# Nanobody mutations at the interface with a bacterial receiver domain

The starting design was a 116-residue nanobody that sat across a loop and neighbouring helices of a bacterial cyclic-phosphate processing Receiver domain-containing protein. All structures and binding effects here were computed, so experiments might tell a different story.

Target: MKIWLDDIRTAPNGYVHCHSVNEAIELIKTTKEPIELLDLDHDLGDYAFDGGDGIKLLDYLAETEQYYPVKLHTMNPVGRENMQRLINRYWK

Starting nanobody: QLQLVESGGGLVQAGGSLRLSCTASGSPFRMGWFRQGPGKEREFVAVIDSSDSDIYYVDSVKGRFTISRDNAKNTLYLQMNSLKSEDTAVYYCAASTGNYSRKIYWGKGTRVTVSS

Predicted complex (target, then binder):
């Protein structure tokens, strides 16, 4: 299963679209399918009530030691850099 | 079931200030504010976690609105400064009971009208 985290932009073919961090966490917790890729935005607009910005998903995965493959598609350069630093720190 | 009661709405002149309150019947982890203007869909305003470490605002209110909470009283606040006519809306308190909970509890709303 490939997960697309974005509040607005439509998921590419073969992705499951999650609009919020807590939606993505719920899917990761409940799915029986292996997680193949997480493709993440940073800014989630109105969905920030439901788990914050995209970096909070990386925080959860690092806290729970679940190091799935991650791509970033955010257009926010500061958000991208902060997320990348977190990935560089904890993902091998 | 978590219950939320808003108060503090009213009529205020543009440039003025107003403070909204929301009292919860329990101890929610996350609380926030949404609003619905005339003829518009409900939109996110601000959110705060019980730890005060995670505060988010919609861009249109940054620098003007301040969200805070008093966990001992289970009360959420929204301090609204430099009010504009586009801030006219019914303001809704929202809460979730856990950090990862998807269930959102809603208040009945309090009306804010900003006159020019």
């Amino acid at each position: 299963m490939k997960i697309w985290l974005d509040d607005i932009r439509t998921a590419p073919n073969g992705y499951v679209h999650c609009h919020s961090v807590n939606e993505a966490i719920e899917l990761i917790k409940t799915t029986k399918e292996p997680i193949e890729l997480l493709d993440l935005d940073h800014d989630l607009g109105d969905y920030a009530f439901d788990g914050g910005d995209g970096i909070k998903l990386l925080d959860y995965l690092a806290e729970t030691e679940q190091y799935y493959p991650v791509k970033l598609h955010t257009m926010n350069p500061v958000g991208r850099e902060n997320m990348q630093r977190l990935i560089n720190r904890y993902w091998k | 079931q978590l219950q939320l009661v808003e108060s503090g709405g009213g009529l205020v002149q543009a440039g003025g200030s107003l403070r909204l309150s929301c009292t919860a019947s329990g101890s929610p982890f996350r609380m926030g504010w949404f609003r619905q203007g005339p003829g518009k869909e409900r939109e996110f305003v601000a959110v705060i976690d019980s730890s005060d470490s995670d505060i988010y605002y919609v861009d249109s209110v940054k620098g003007r609105f301040t969200i805070s909470r008093d966990n001992a009283k289970n009360t959420l606040y929204l301090q609204m400064n430099s009010l504009k006519s586009e801030d006219t809306a019914v303001y809704y308190c929202a809460a979730s009971t856990g950090n990862y909970s998807r269930k959102i509890y809603w208040g009945k709303g309090t009306r804010v009208t900003v006159s020019s």

Numbering is sequential along each chain, not by an antibody scheme. The nanobody's Arg30, Phe34, Phe44, Val47, Ala94 and Ile104 gathered around target Phe49, while its Tyr56 lay farther along the same loop. Its Asp54, Asn99, Tyr100 and Arg102 reached the target's helices. Each design below mutated the best nanobody up to that point, called the parent.

## The target loop and its surroundings

R30L replaced an arginine that rested against target Phe49. The variant's predicted affinity sank far below the parent's, and it could not be placed reliably on the target. Leucine often suits an aromatic neighbour, but here it may have lacked arginine's reach and charge.

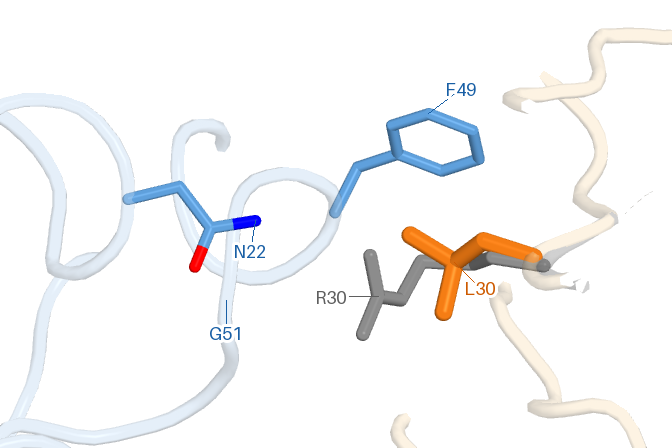
R30L overlaid on the parent's pose, with the old side chain in gray, the new one in orange, and target Asn22, Phe49 and Gly51 in blue. Throughout, dashed lines are the polar contacts of just the one model drawn; only those that persist from model to model count as bonds in the text.

G32M added a long side chain where glycine had only grazed target Phe49. It was predicted to weaken binding greatly. No convincing pose emerged, perhaps because methionine filled space the ring needed.

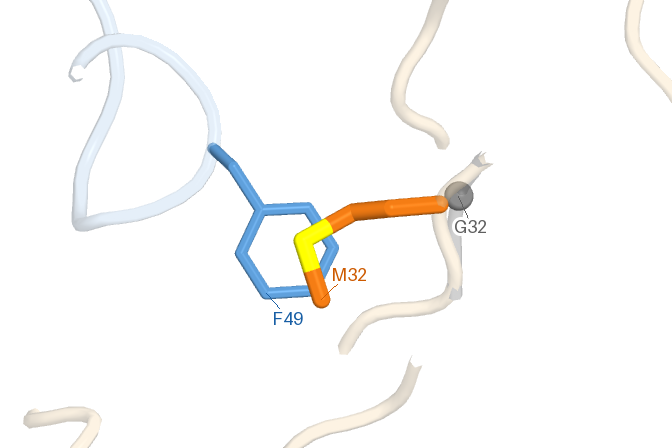
G32M overlaid on the parent's pose beside target Phe49.

Y56R/Y100I removed two tyrosines, the first lying against target Gly52 and Asp53, the second against target Ile25 and Tyr60. In predicted binding, the advantage went to the parent. The variant's placement was uncertain, and losing either ring's broad packing surface could have been responsible.

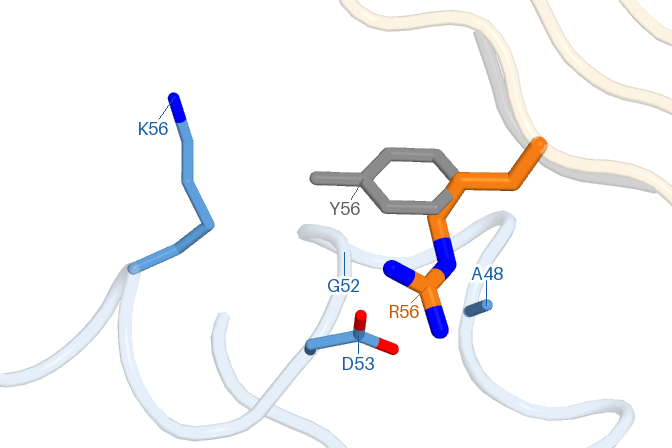
Y56R overlaid on the parent's pose near target Ala48, Gly52, Asp53 and Lys56.

M31D changed a methionine that scarcely met target Phe49. The computed outcome was a less stable complex, with no dependable pose. This methionine probably faces the nanobody's core, where burying a charge would be costly.

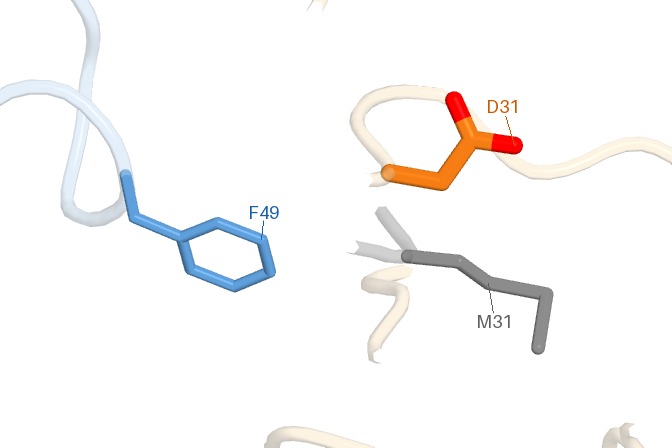
M31D shown with target Phe49.

## The CDR3 loop and the framework face

T97L changed a threonine in the nanobody's third binding loop, CDR3, that had no consistent contact with the target. Predicted affinity rose above the parent's, and this design became the new parent. Leucine made no lasting contact either, but binder Tyr100 gained a hydrogen bond to target Glu63, suggesting an indirect effect through loop shape.

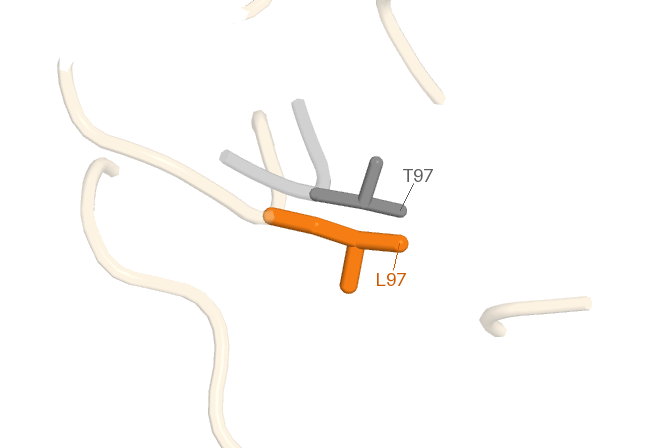
T97L, with no target residue near enough to draw.

V47W enlarged a framework valine that touched target Phe49. The mutation was predicted to weaken binding, and the bound arrangement became unclear. Tryptophan was probably too bulky for this wall of the pocket.

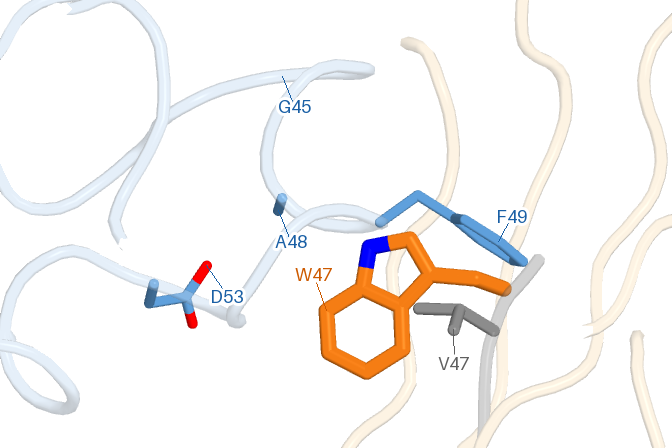
V47W with target Gly45, Ala48, Phe49 and Asp53.

N99T/R102N changed two CDR3 residues. Asn99 had made a backbone hydrogen bond to target Asn22, while Arg102 had lain against target Asn22, Glu23 and Asp50 and formed salt bridges with Glu26 and Asp50. The binding prediction favored the parent by a wide margin. No reliable pose remained. A short, neutral asparagine cannot replace those salt bridges, though N99T may also have contributed.

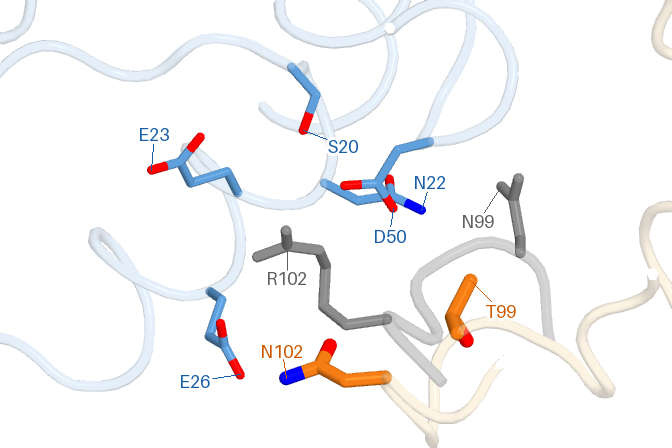
N99T/R102N overlaid on the parent's pose with target Ser20, Asn22, Glu23, Glu26 and Asp50.

D52G/Y56L replaced an aspartate with no persistent target contact and a tyrosine that, in this parent, leaned on target Gly45 and Ala48. The pair was predicted to stabilize the complex greatly and was carried forward with T97L. Leu56 settled against target Asp53, binder Phe44 gained a backbone hydrogen bond to target Asp46, and binder Tyr100 lost its bond to target Glu63. The smaller leucine may have allowed closer seating, or glycine may have helped by adding flexibility and removing a negative charge from a binder facing an acidic site. Neither was tested alone.

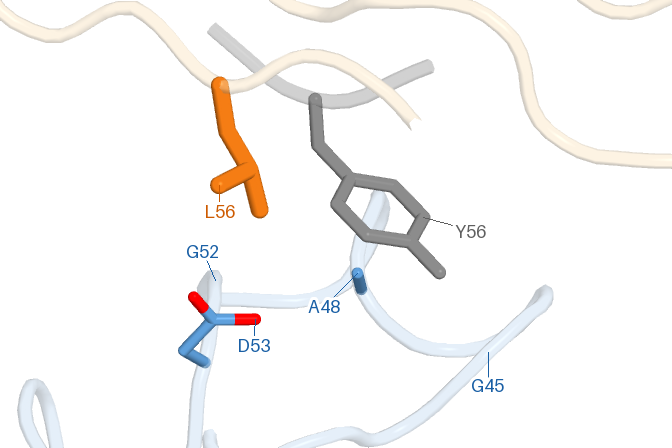
Y56L with target Gly45, Ala48, Gly52 and Asp53.

## The Phe49 pocket and the helix contacts

G32P/N99H altered the glycine at the edge of target Phe49 and the asparagine bonded to target Asn22. Modelled affinity fell far below the new parent's, with no trustworthy placement. Proline could have distorted the strand, or histidine could have disturbed CDR3.

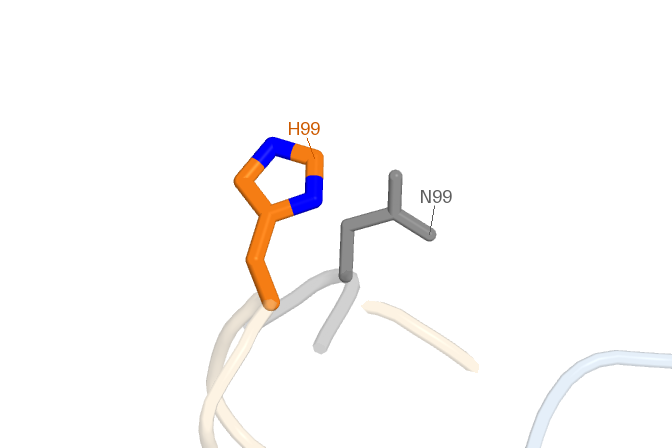
N99H overlaid on the parent's pose, with no target residue close enough to show.

G32D put a carboxylate on that same glycine, which only brushed target Phe49. Binding was predicted to weaken sharply, and the nanobody found no clear pose. Together with the methionine and proline designs, this suggested that the position had little room for a side chain.

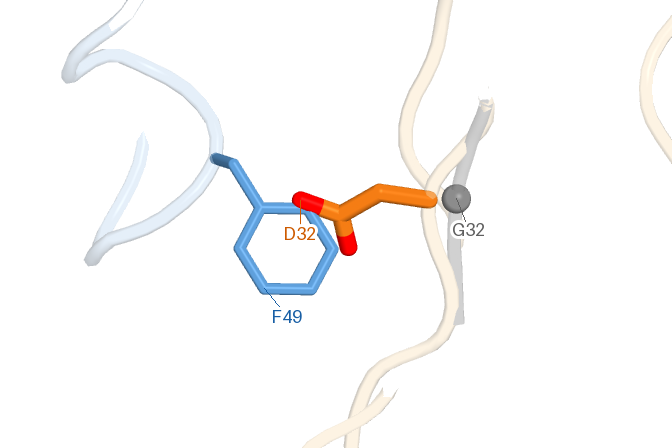
G32D overlaid on the parent's pose next to target Phe49.

L56Y/Y100R restored tyrosine where leucine touched target Asp53 and replaced the ring lying on target Ile25 and Tyr60. The parent held a large advantage in predicted binding. Tyr56 contacted target Gly52, Asp53 and Lys56 and hydrogen-bonded to Asp53's backbone and side chain, but Arg100 merely skimmed target Glu26.

Elsewhere, binder Arg30 and Arg42 gained salt bridges to target Asp50 and Asp46, respectively. Binder Phe34 met target Asp46 as binder Phe44 lost its packing and hydrogen bond there, and binder Asp54 parted from target Lys56. The new polar contacts apparently did not repay what was lost, although the cost could not be assigned to one mutation.

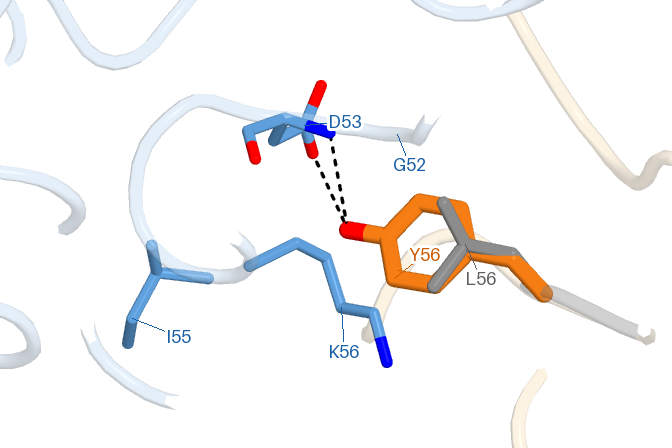
L56Y with target Gly52, Asp53, Ile55 and Lys56, the parent overlaid on the new pose.

S96A/R102N changed a serine in slight contact with target Phe49 and the arginine bridging target Glu26 and Asp50. The computed result was a much less stable complex of uncertain geometry. Both designs containing R102N had now fared badly, which pointed toward the lost salt bridges without isolating them.

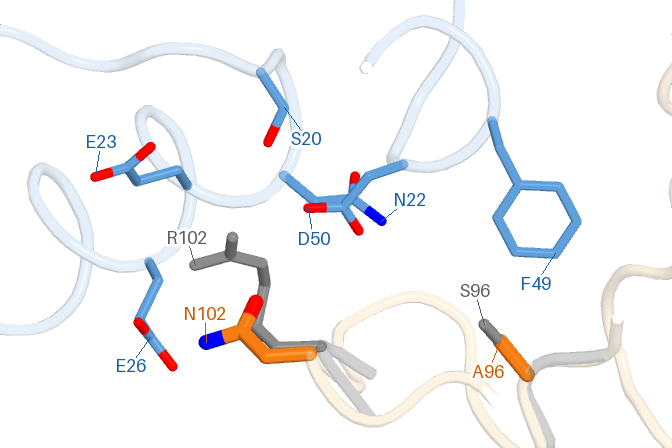
S96A/R102N overlaid on the parent's pose with target Ser20, Asn22, Glu23, Glu26, Phe49 and Asp50.

D54S removed the aspartate that formed a salt bridge with target Lys56. Expected affinity dropped far below the parent's, and no pose could be trusted. Serine can hydrogen-bond but has no charge, so the ion pair probably mattered.

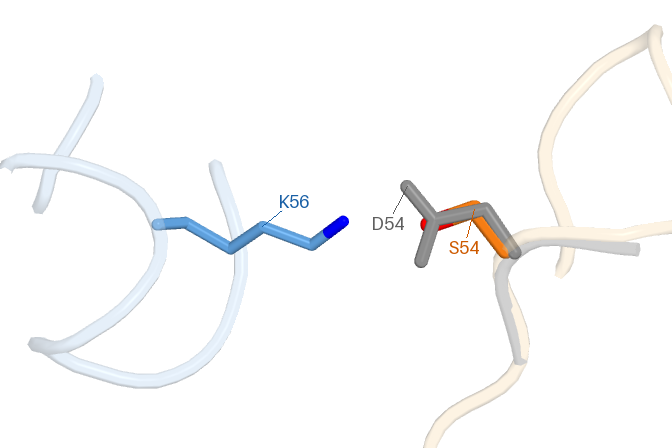
D54S overlaid on the parent's pose beside target Lys56.

R30W/A94Y placed large aromatics at two positions that already touched target Phe49. The pair was predicted to weaken binding severely. There was no settled pose to inspect, but the rings may have crowded the pocket, and Arg30's charge was gone too.

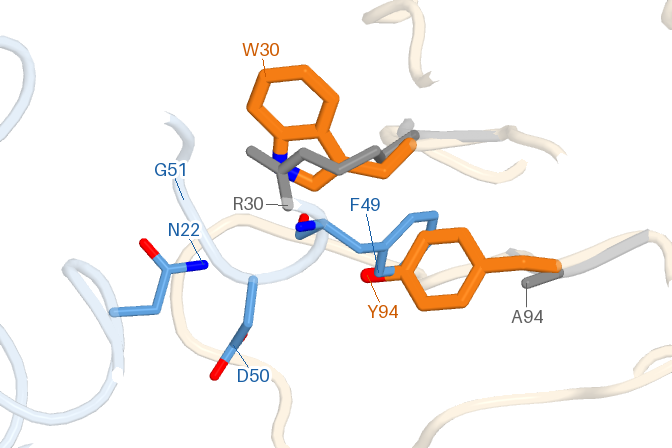
R30W/A94Y overlaid on the parent's pose with target Asn22, Phe49, Asp50 and Gly51.

## CDR1 and CDR3 beside the acidic patch

S96D added a charge to the serine on the fringe of target Phe49. Predicted binding strongly favored the parent, and the variant's position was unresolved. Aspartate may have been poorly solvated beside the ring or repelled by target Asp50.

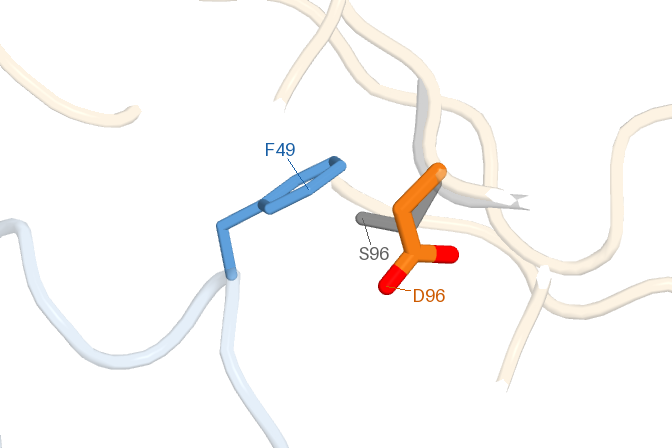
S96D overlaid on the parent's pose near target Phe49.

N99D/S101Y changed the asparagine bonded to target Asn22 and a serine that lightly met target Asn22 and Asp50. The modelled complex was heavily destabilized and lacked a well-defined pose. Extra negative charge near an acidic surface and extra bulk in CDR3 were both plausible causes.

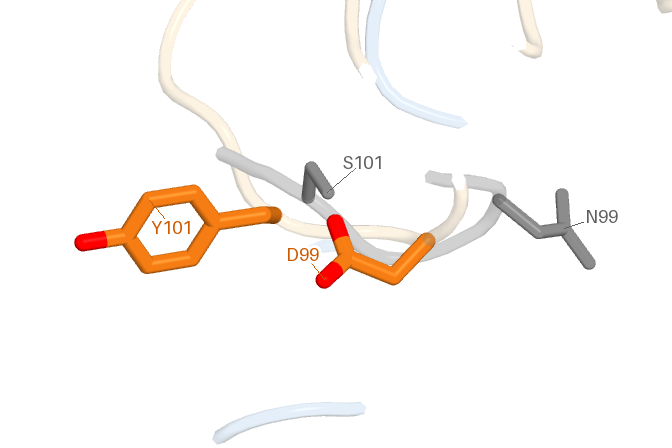
N99D/S101Y overlaid on the parent's pose, with no target residue within drawing range.

M31V put valine in place of the methionine that hardly touched target Phe49. Predicted affinity ended up far below the parent's, with no reliable placement. So faint a contact did not explain the loss. Since aspartate had also lost ground, methionine's long, unbranched shape may have supported the fold behind the pocket.

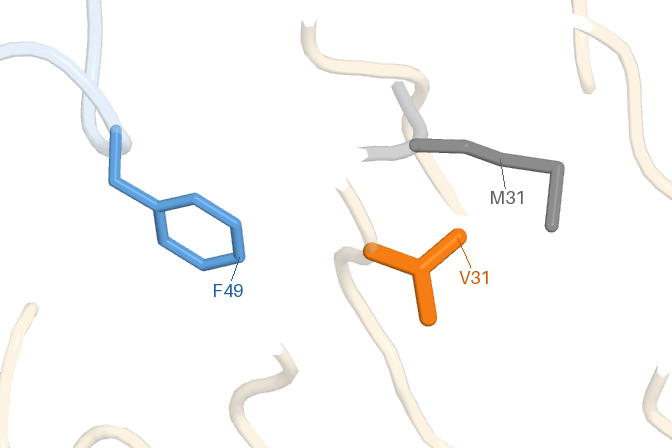
M31V shown with target Phe49.

R30K kept the positive charge of the arginine resting on target Phe49. It was predicted to weaken binding greatly and gave no convincing pose. Taken with the leucine and tryptophan designs, this suggested a need for arginine's flat, charged guanidinium group, which can stack against a ring.

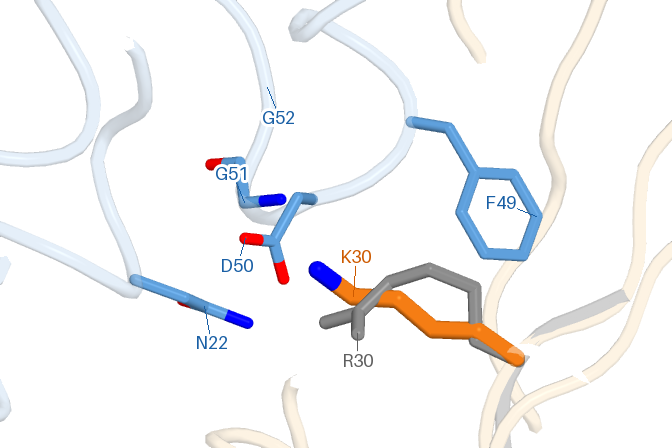
R30K overlaid on the parent's pose with target Asn22, Phe49, Asp50, Gly51 and Gly52.

R102L put a hydrophobic side chain in place of the arginine paired with target Glu26 and Asp50. The parent came out far ahead in predicted binding. The nanobody shifted, leaving Leu102 against target Tyr47. As with L56Y/Y100R, binder Arg30, Phe34 and Arg42 picked up contacts with the target's loop aspartates, while binder Phe44 let go of target Asp46 and binder Asp54 lost target Lys56. This single mutation was the clearest sign that Arg102 helped set the orientation.

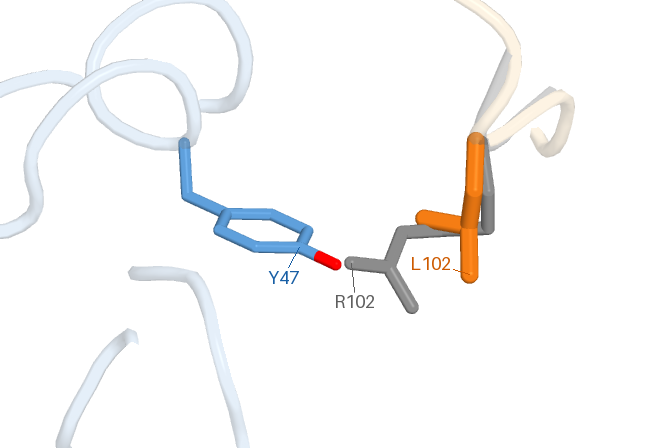
R102L with target Tyr47, the parent overlaid on the new pose.

## The whole interface

The best design was D52G/Y56L/T97L. It was predicted to bind far better than the start, with moderate confidence in the modelled interface.

Final nanobody: QLQLVESGGGLVQAGGSLRLSCTASGSPFRMGWFRQGPGKEREFVAVIDSSGSDILYVDSVKGRFTISRDNAKNTLYLQMNSLKSEDTAVYYCAASLGNYSRKIYWGKGTRVTVSS

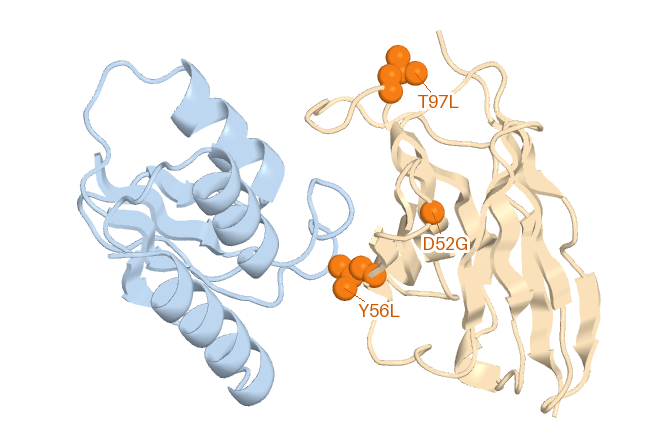
The final complex, with the target in pale blue, the nanobody in pale orange and the side chains changed by D52G/Y56L/T97L as orange spheres.

The predictions favored an uncrowded pocket for target Phe49, lined by binder Arg30, Phe34, Phe44, Val47, Ala94 and Ile104, with Met31, Gly32 and Ser96 kept alongside. Phe34, Phe44 and Ile104 were never mutated, so their roles rested on contacts alone.

Around the pocket, they favored arginine at binder position 102 for target Glu26 and Asp50, and aspartate at 54 for target Lys56. Paired mutations gave less direct support for tyrosine at 100 against target Ile25 and Tyr60, and asparagine at 99 by target Asn22. The predicted gains came from outside the pocket: leucine at 97, and glycine at 52 together with leucine at 56.

The predictions argued against adding bulk or negative charge around target Phe49, replacing binder Arg30 even with lysine, or giving up the salt bridges of binder Asp54 and Arg102.